Design review of a minibinder for an IS110-like transposase protein

A tryptophan on a short helix marks this site on the transposase IS110-like N-terminal domain-containing protein from Bacteroides zoogleoformans. Leucines and a tyrosine extend the surface, flanked by acidic residues and a loop near the N terminus.

Target sequence: MIMAKKAKKIKTNKGIKLEVVNPNAAGIDVSSREMQVCVPEDRDGDNNRCFGTFTEDLHLISDWLKTCGITSVAMESTGVYWVQLYMRLEEDGFDVLLVNAKAIKNIGEKKTDKADAQWIMLLHSYGLLYNS

Starting binder, 93 residues: NKKEQEQAKQDQKNLAEIFKKLSDAKNLEELNKKGEEVIKDIAKKYGLSEEETKELIESLKKSLKNLSKKIGIKRLIIIAAMLLLRLIRALQQ

Here is the predicted structure of the unmutated complex.
Amino acid sequence: MIMAKKAKKIKTNKGIKLEVVNPNAAGIDVSSREMQVCVPEDRDGDNNRCFGTFTEDLHLISDWLKTCGITSVAMESTGVYWVQLYMRLEEDGFDVLLVNAKAIKNIGEKKTDKADAQWIMLLHSYGLLYNS
Amino acid sequence: NKKEQEQAKQDQKNLAEIFKKLSDAKNLEELNKKGEEVIKDIAKKYGLSEEETKELIESLKKSLKNLSKKIGIKRLIIIAAMLLLRLIRALQQ
Repeated sequence: MIMAKKAKKIKTNKGIKLEVVNPNAAGIDVSSREMQVCVPEDRDGDNNRCFGTFTEDLHLISDWLKTCGITSVAMESTGVYWVQLYMRLEEDGFDVLLVNAKAIKNIGEKKTDKADAQWIMLLHSYGLLYNS
Repeated sequence: NKKEQEQAKQDQKNLAEIFKKLSDAKNLEELNKKGEEVIKDIAKKYGLSEEETKELIESLKKSLKNLSKKIGIKRLIIIAAMLLLRLIRALQQ
């Protein structure tokens, strides 16, 4: 009797990827005065943009994300400023992942809004963020 | 739930162990070498084939090379550690 040597494959093709798993991902750094939105570099030459916080700006963000082919968005949930953007994007059909800013901050690098939005986008692209 | 709390504690422990192995890497070449060693340790623990192990190593190296063009070594180490934790979690299922 031959013991089957595990024909069991690891799930690297579906659940185990050390590569980008969400290629149409965007990251958003939210504040009281502005929304910094980053998409992958191949979607727009100006891929890391700053928007205001008024209703008109929320529509501009949504339209731009659609033009860039984005389907999934990660944003931080600091304070209450994210709520209207979350509602707009969810209504417009995006998958929206809320992330705790403290869970992604722990590096002593200089931070700008652009760098933080890019960081959130990269983490989301690689499937490394969880709903808080 | 007690099972979720125990898993979270184990994840934190695994992440800390992985990060400790990677954290003194000074550049991409060192990080690739340390990441390869971690993957080999994982492969031994979970019984992965040599082919599966080689594929995982190449996948990690490709991702770290692409990311190194965009982020510095400190953030690169963090992503490497998080990817390796995700690998462990997937192998536990």

The binder meets the target mainly through helices 3 and 4. All structures and mutation effects here are computed predictions, not measurements. Each mutant is made from and compared with the baseline, the best binder so far.

I79V shortens a helix 4 isoleucine that rests on target W119, L123 and L128. As a result, predicted affinity is essentially neither gained nor lost, and the baseline stays. Valine keeps only W119, suggesting that this position's reach to the leucines is dispensable.

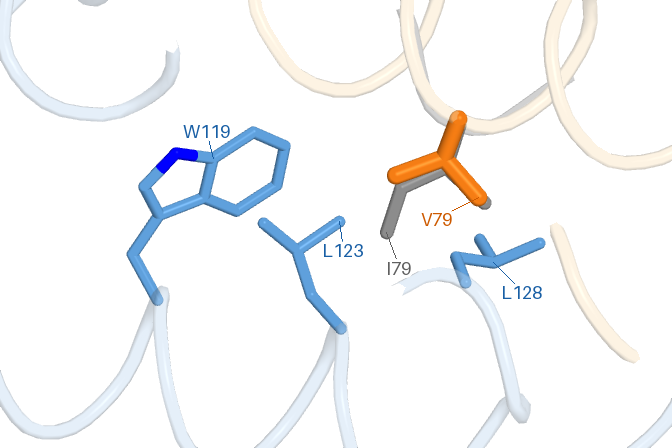
I79V beside target W119, L123 and L128, with the old side chain gray, the new one orange and target residues blue. Each close-up shows one of several predicted models, with close polar atoms joined by dashes; the discussion ignores those that don't recur across predictions.

I39E and S59K replace a helix 2 isoleucine grazing target L18 and a helix 3 serine hydrogen-bonded to target E19. My read of the prediction is a probable loss in affinity. The binder shifts, with E39 brushing target I16 and K59 lying against target N13 and I16. New charges near a hydrophobic residue may be unfavorable, though neither mutation is isolated.

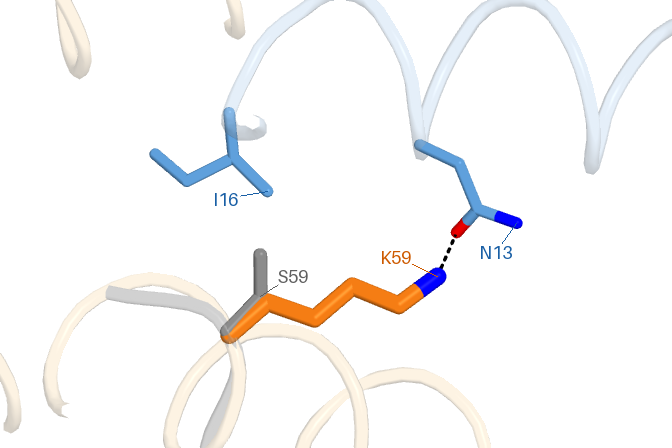
S59K near target N13 and I16, with the old binder overlaid on the new pose.

S63D changes a helix 3 serine that hydrogen-bonds to the target's L18 backbone and touches Y126, while L83Q changes a helix 4 leucine nestled among target L18, Y126 and L128. In this binder, the pair sharply reduces predicted binding. No reliable pose emerges, but added polarity plausibly suits this hydrophobic patch poorly.

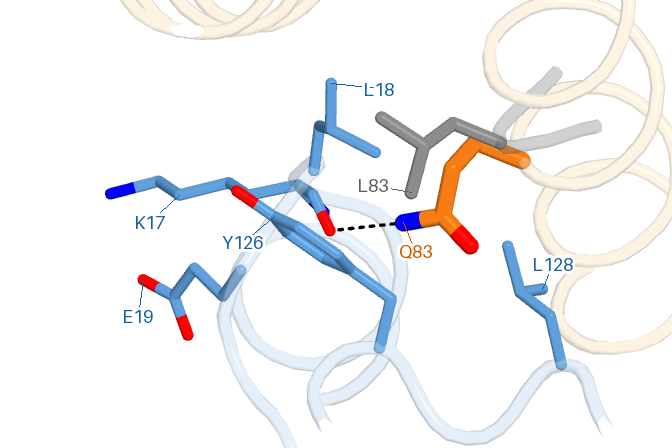
L83Q with target L18, Y126 and L128.

R86L replaces a helix 4 arginine that hydrogen-bonds to the target backbone at K17 and Y126. Once it is introduced, the modelled interaction weakens. Leucine touches target L128, but its side chain cannot donate hydrogen bonds, which probably explains the loss.

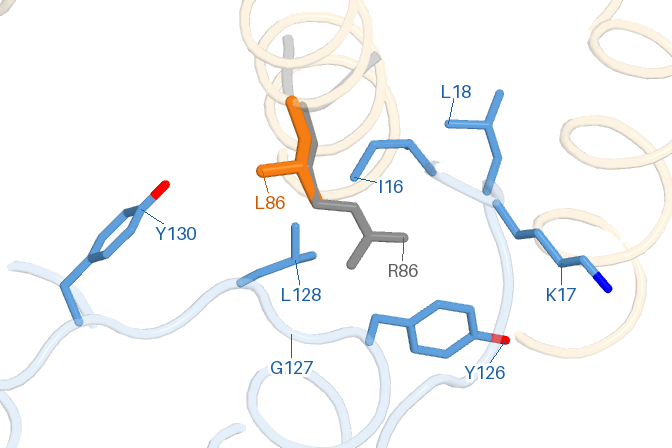
R86L with target K17, Y126 and L128.

M82Y and R86D alter that same arginine and a helix 4 methionine lying on target L123 and L128. If they go ahead, the baseline is predicted to remain by far the better binder. The mutant cannot be placed with confidence. Aspartate may repel the backbone carbonyls, and tyrosine may crowd the leucines.

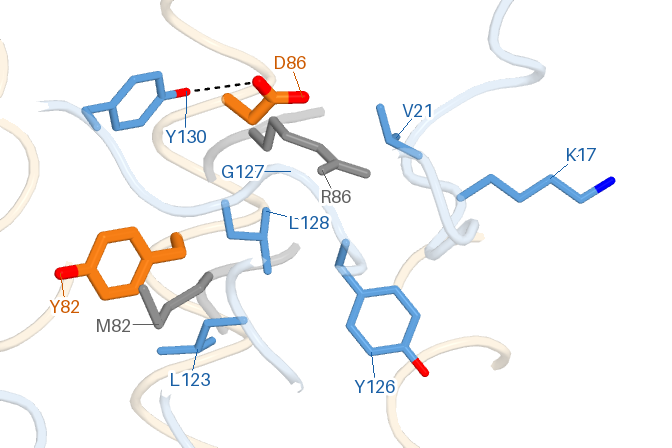
M82Y and R86D with target K17, L123, Y126 and L128.

S59H changes the serine bonded to target E19. Alongside it, R75I replaces a helix 4 arginine that lies against target I107, E109 and W119 and forms salt bridges with E109 and D116. Given these mutations, the model expects greatly diminished binding. Histidine keeps the E19 bond, while isoleucine touches E109 and W119 without salt bridges. Binder I78 also loses target W119, and binder I79 loses target L128. The missing charge pairing is a likely contributor.

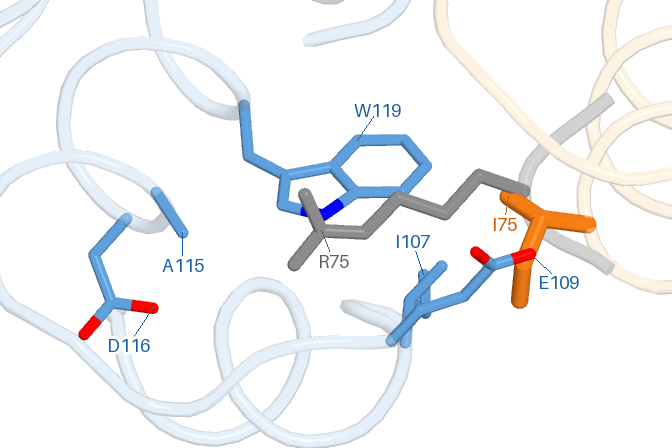
R75I with target I107, E109, D116 and W119.

S59N and R86T exchange the binder's hydrogen-bond partners for target E19 and for the K17 and Y126 backbone. As a result, much predicted affinity is lost. There is no dependable pose to inspect. Threonine is probably too short to span the backbone as arginine does, though asparagine may share the blame.

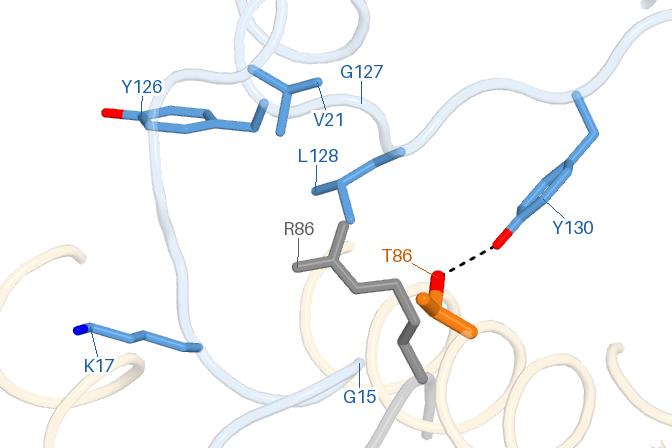
R86T with target K17, Y126 and L128.

L67F enlarges a helix 3 leucine seated on target L122 and Y126, and K74T replaces a helix 4 lysine skimming target I107 and E109. I read the prediction as a probable large loss in affinity. The binder's placement becomes uncertain. The ring may fit poorly, or the positive charge near E109 may be missed.

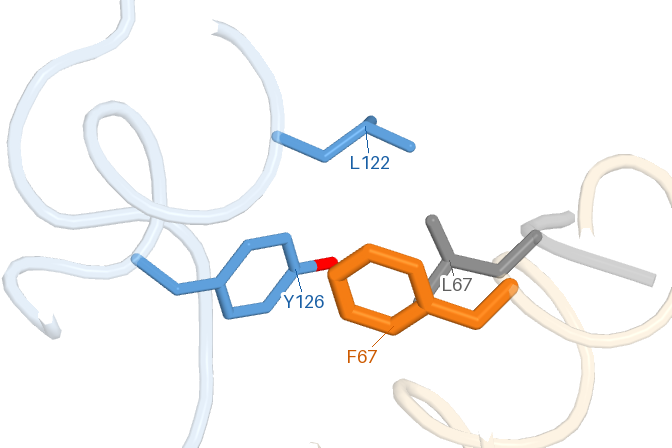
L67F with target L122 and Y126.

L67R changes that same leucine, while G72K replaces a loop glycine at the fringe of target E109. In this binder, the pair does not appreciably alter predicted binding, and it is not kept. Binder R67 has no stable contact, but K72 forms a salt bridge with target E109. The pose moves, separating binder S63 from target L18 and Y126 and bringing binder A8 and D11 onto target Y130. Gains and losses may cancel.

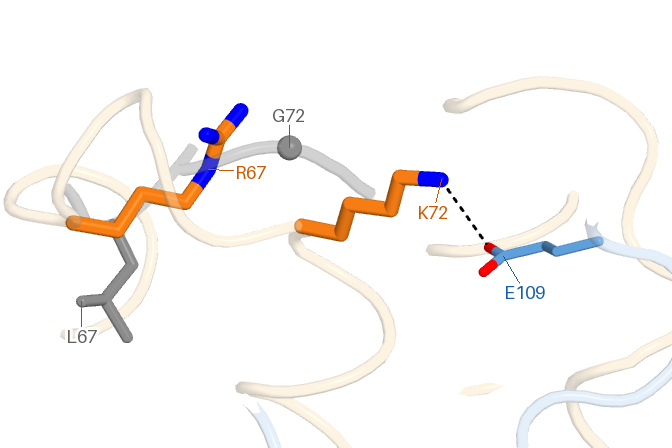
L67R and G72K with target E109, the old binder overlaid on the new pose.

L48I alters a loop leucine touching target I10, and L56E a helix 3 leucine touching target L18. Once they are introduced, the computed interaction weakens. Binder I48 loses steady contact, and E56 lies against target I16 in a shifted pose. Placing an acid against this hydrophobic stretch is a plausible cost.

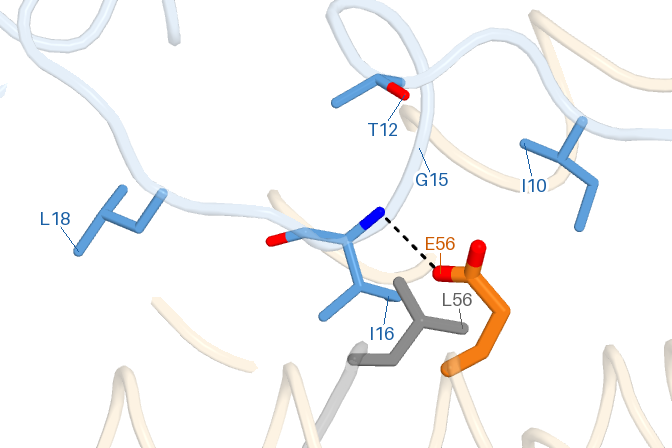
L56E with target I10, I16 and L18.

K70L replaces a helix 3 lysine that only brushes target E41, Q118 and L122, and I78T a helix 4 isoleucine resting on target I107 and W119. If both go ahead, the baseline is predicted to be outperformed, so this mutant takes its place. Leucine settles on L122 and threonine keeps W119, although binder R86 loses its bond to the target's K17 backbone. Better hydrophobic cover of L122 may help, but the credit cannot be divided.

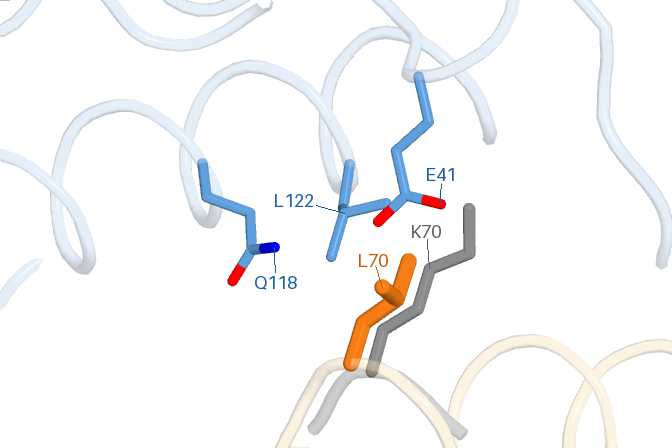
K70L with target E41, Q118 and L122.

S63G removes the serine side chain at the target's L18 backbone and Y126. Given this mutation, the model expects diminished binding. The glycine backbone bonds to Y126, and binder K62 gains a salt bridge with target E19. These apparently do not make up for the serine's contacts, and glycine may also loosen helix 3.

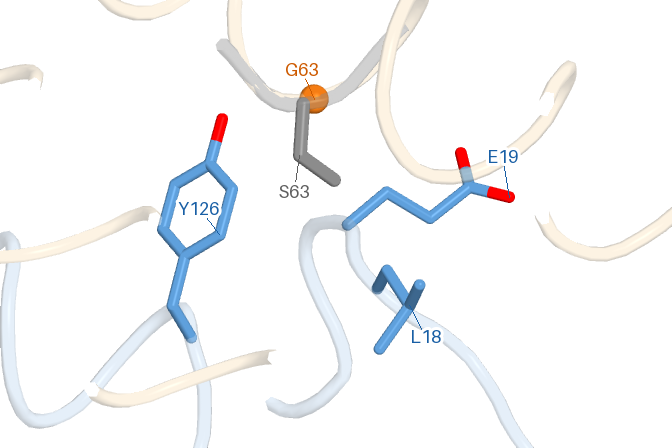
S63G with target L18, E19 and Y126.

L56I moves the branch point of the helix 3 side chain on target L18. As a result, predicted affinity is gained, and the mutation joins the baseline. Isoleucine reaches both I16 and L18 of the target. As the pose adjusts, binder S59 bonds to the target's L18 backbone and binder R86 regains the K17 backbone, suggesting a closer fit along this loop.

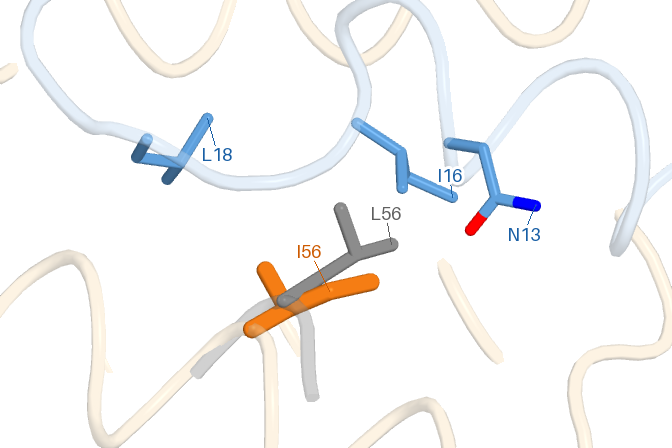
L56I with target N13, I16 and L18.

Q12E and F19M change helix 1 residues that have no lasting contact with the target. My read of the prediction is a probable gain in affinity, and both enter the baseline. Neither new residue engages the target. Elsewhere, binder T78 picks up target I107, and binder R75 trades packing against target E109 for K111. The contacts do not clearly explain the gain.

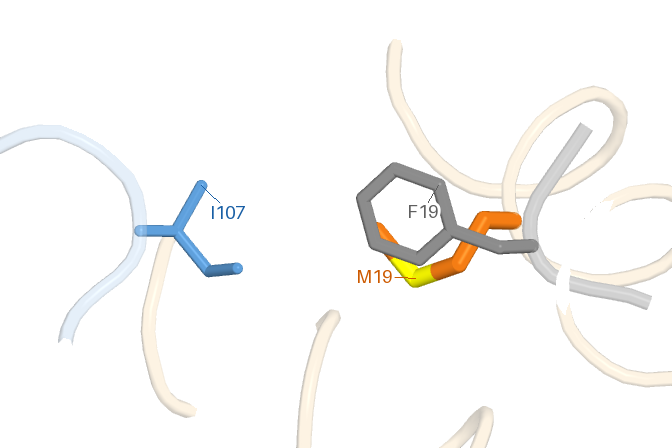
F19M with target I107.

S59I replaces the serine now touching target K17 and L18 and bonded to the L18 backbone, while L83Y enlarges the leucine among target L18, Y126 and L128. In this binder, they greatly reduce predicted binding. The pose changes, with isoleucine on target I16 and K17. Tyrosine touches target I16 and L18 and bonds to the I16 backbone, but leaves Y126 and L128. The added bulk may push the binder out of register.

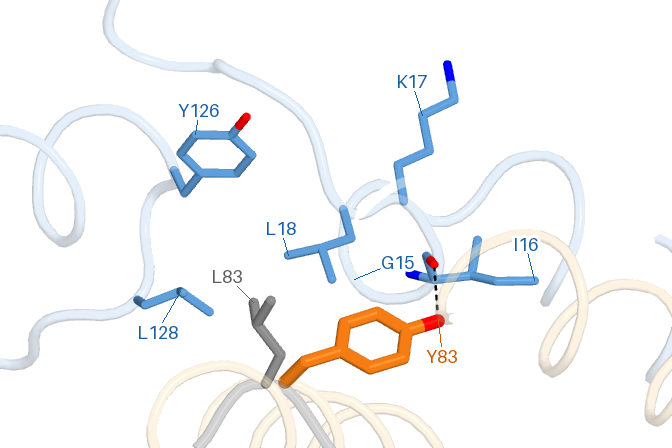
L83Y with target I16, L18, Y126 and L128.

I71V trims a loop isoleucine in glancing contact with target Q118, W119 and L122, and L83Q again replaces the leucine among target L18, Y126 and L128. Once both are introduced, the modelled interaction weakens severely. Valine keeps the same light contacts. Glutamine touches L18 and L128 and bonds to the L18 backbone but loses Y126, and binder R86 loses a bond to the target's E19 backbone. Lost hydrophobic packing at position 83 seems the likelier cause.

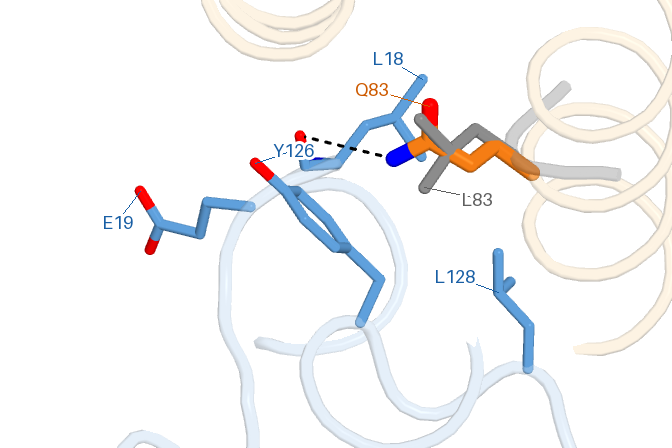
L83Q with target L18, E19, Y126 and L128.

The best design carries Q12E, F19M, L56I, K70L and I78T. It is predicted to bind far better than the start, with a confidently modelled interface.

Final binder: NKKEQEQAKQDEKNLAEIMKKLSDAKNLEELNKKGEEVIKDIAKKYGLSEEETKEIIESLKKSLKNLSKLIGIKRLITIAAMLLLRLIRALQQ

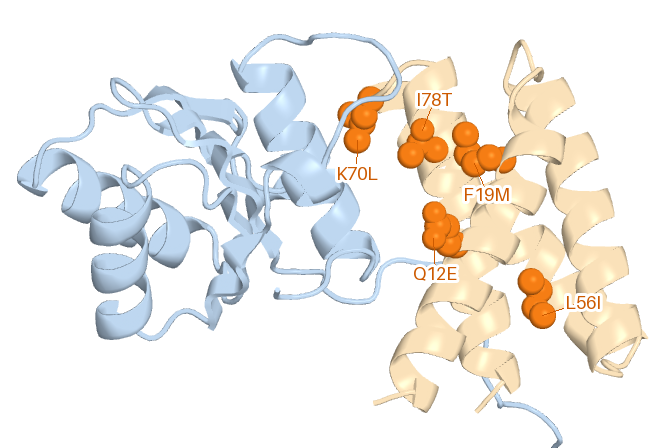
The final complex, with the target pale blue, the binder pale orange and side chains that differ from the start as orange spheres.

The predictions favor aliphatic side chains over the target's hydrophobic surface: binder I56 on target I16 and L18, binder I79 and M82 on target L123 and L128, and binder L83 among target L18, Y126 and L128. Valine is tolerated at binder position 79. Binder L70 on target L122 and T78 on target W119 are favored as a pair, as are binder E12 and M19 away from the interface.

Around that core, the predictions favor specific polar partners: small serines at binder positions 59 and 63 for the target's L18 backbone, a long arginine at 86 for its K17, E19 and Y126 backbone, and an arginine at 75 to lie on target W119 and pair with D116. They argue against leucine at binder position 86 and glycine at 63, each tested alone. They also discourage polar or bulky residues at 83, larger residues at 59, an acid at 56 and loss of the charge at 75, although that evidence comes only from paired mutations.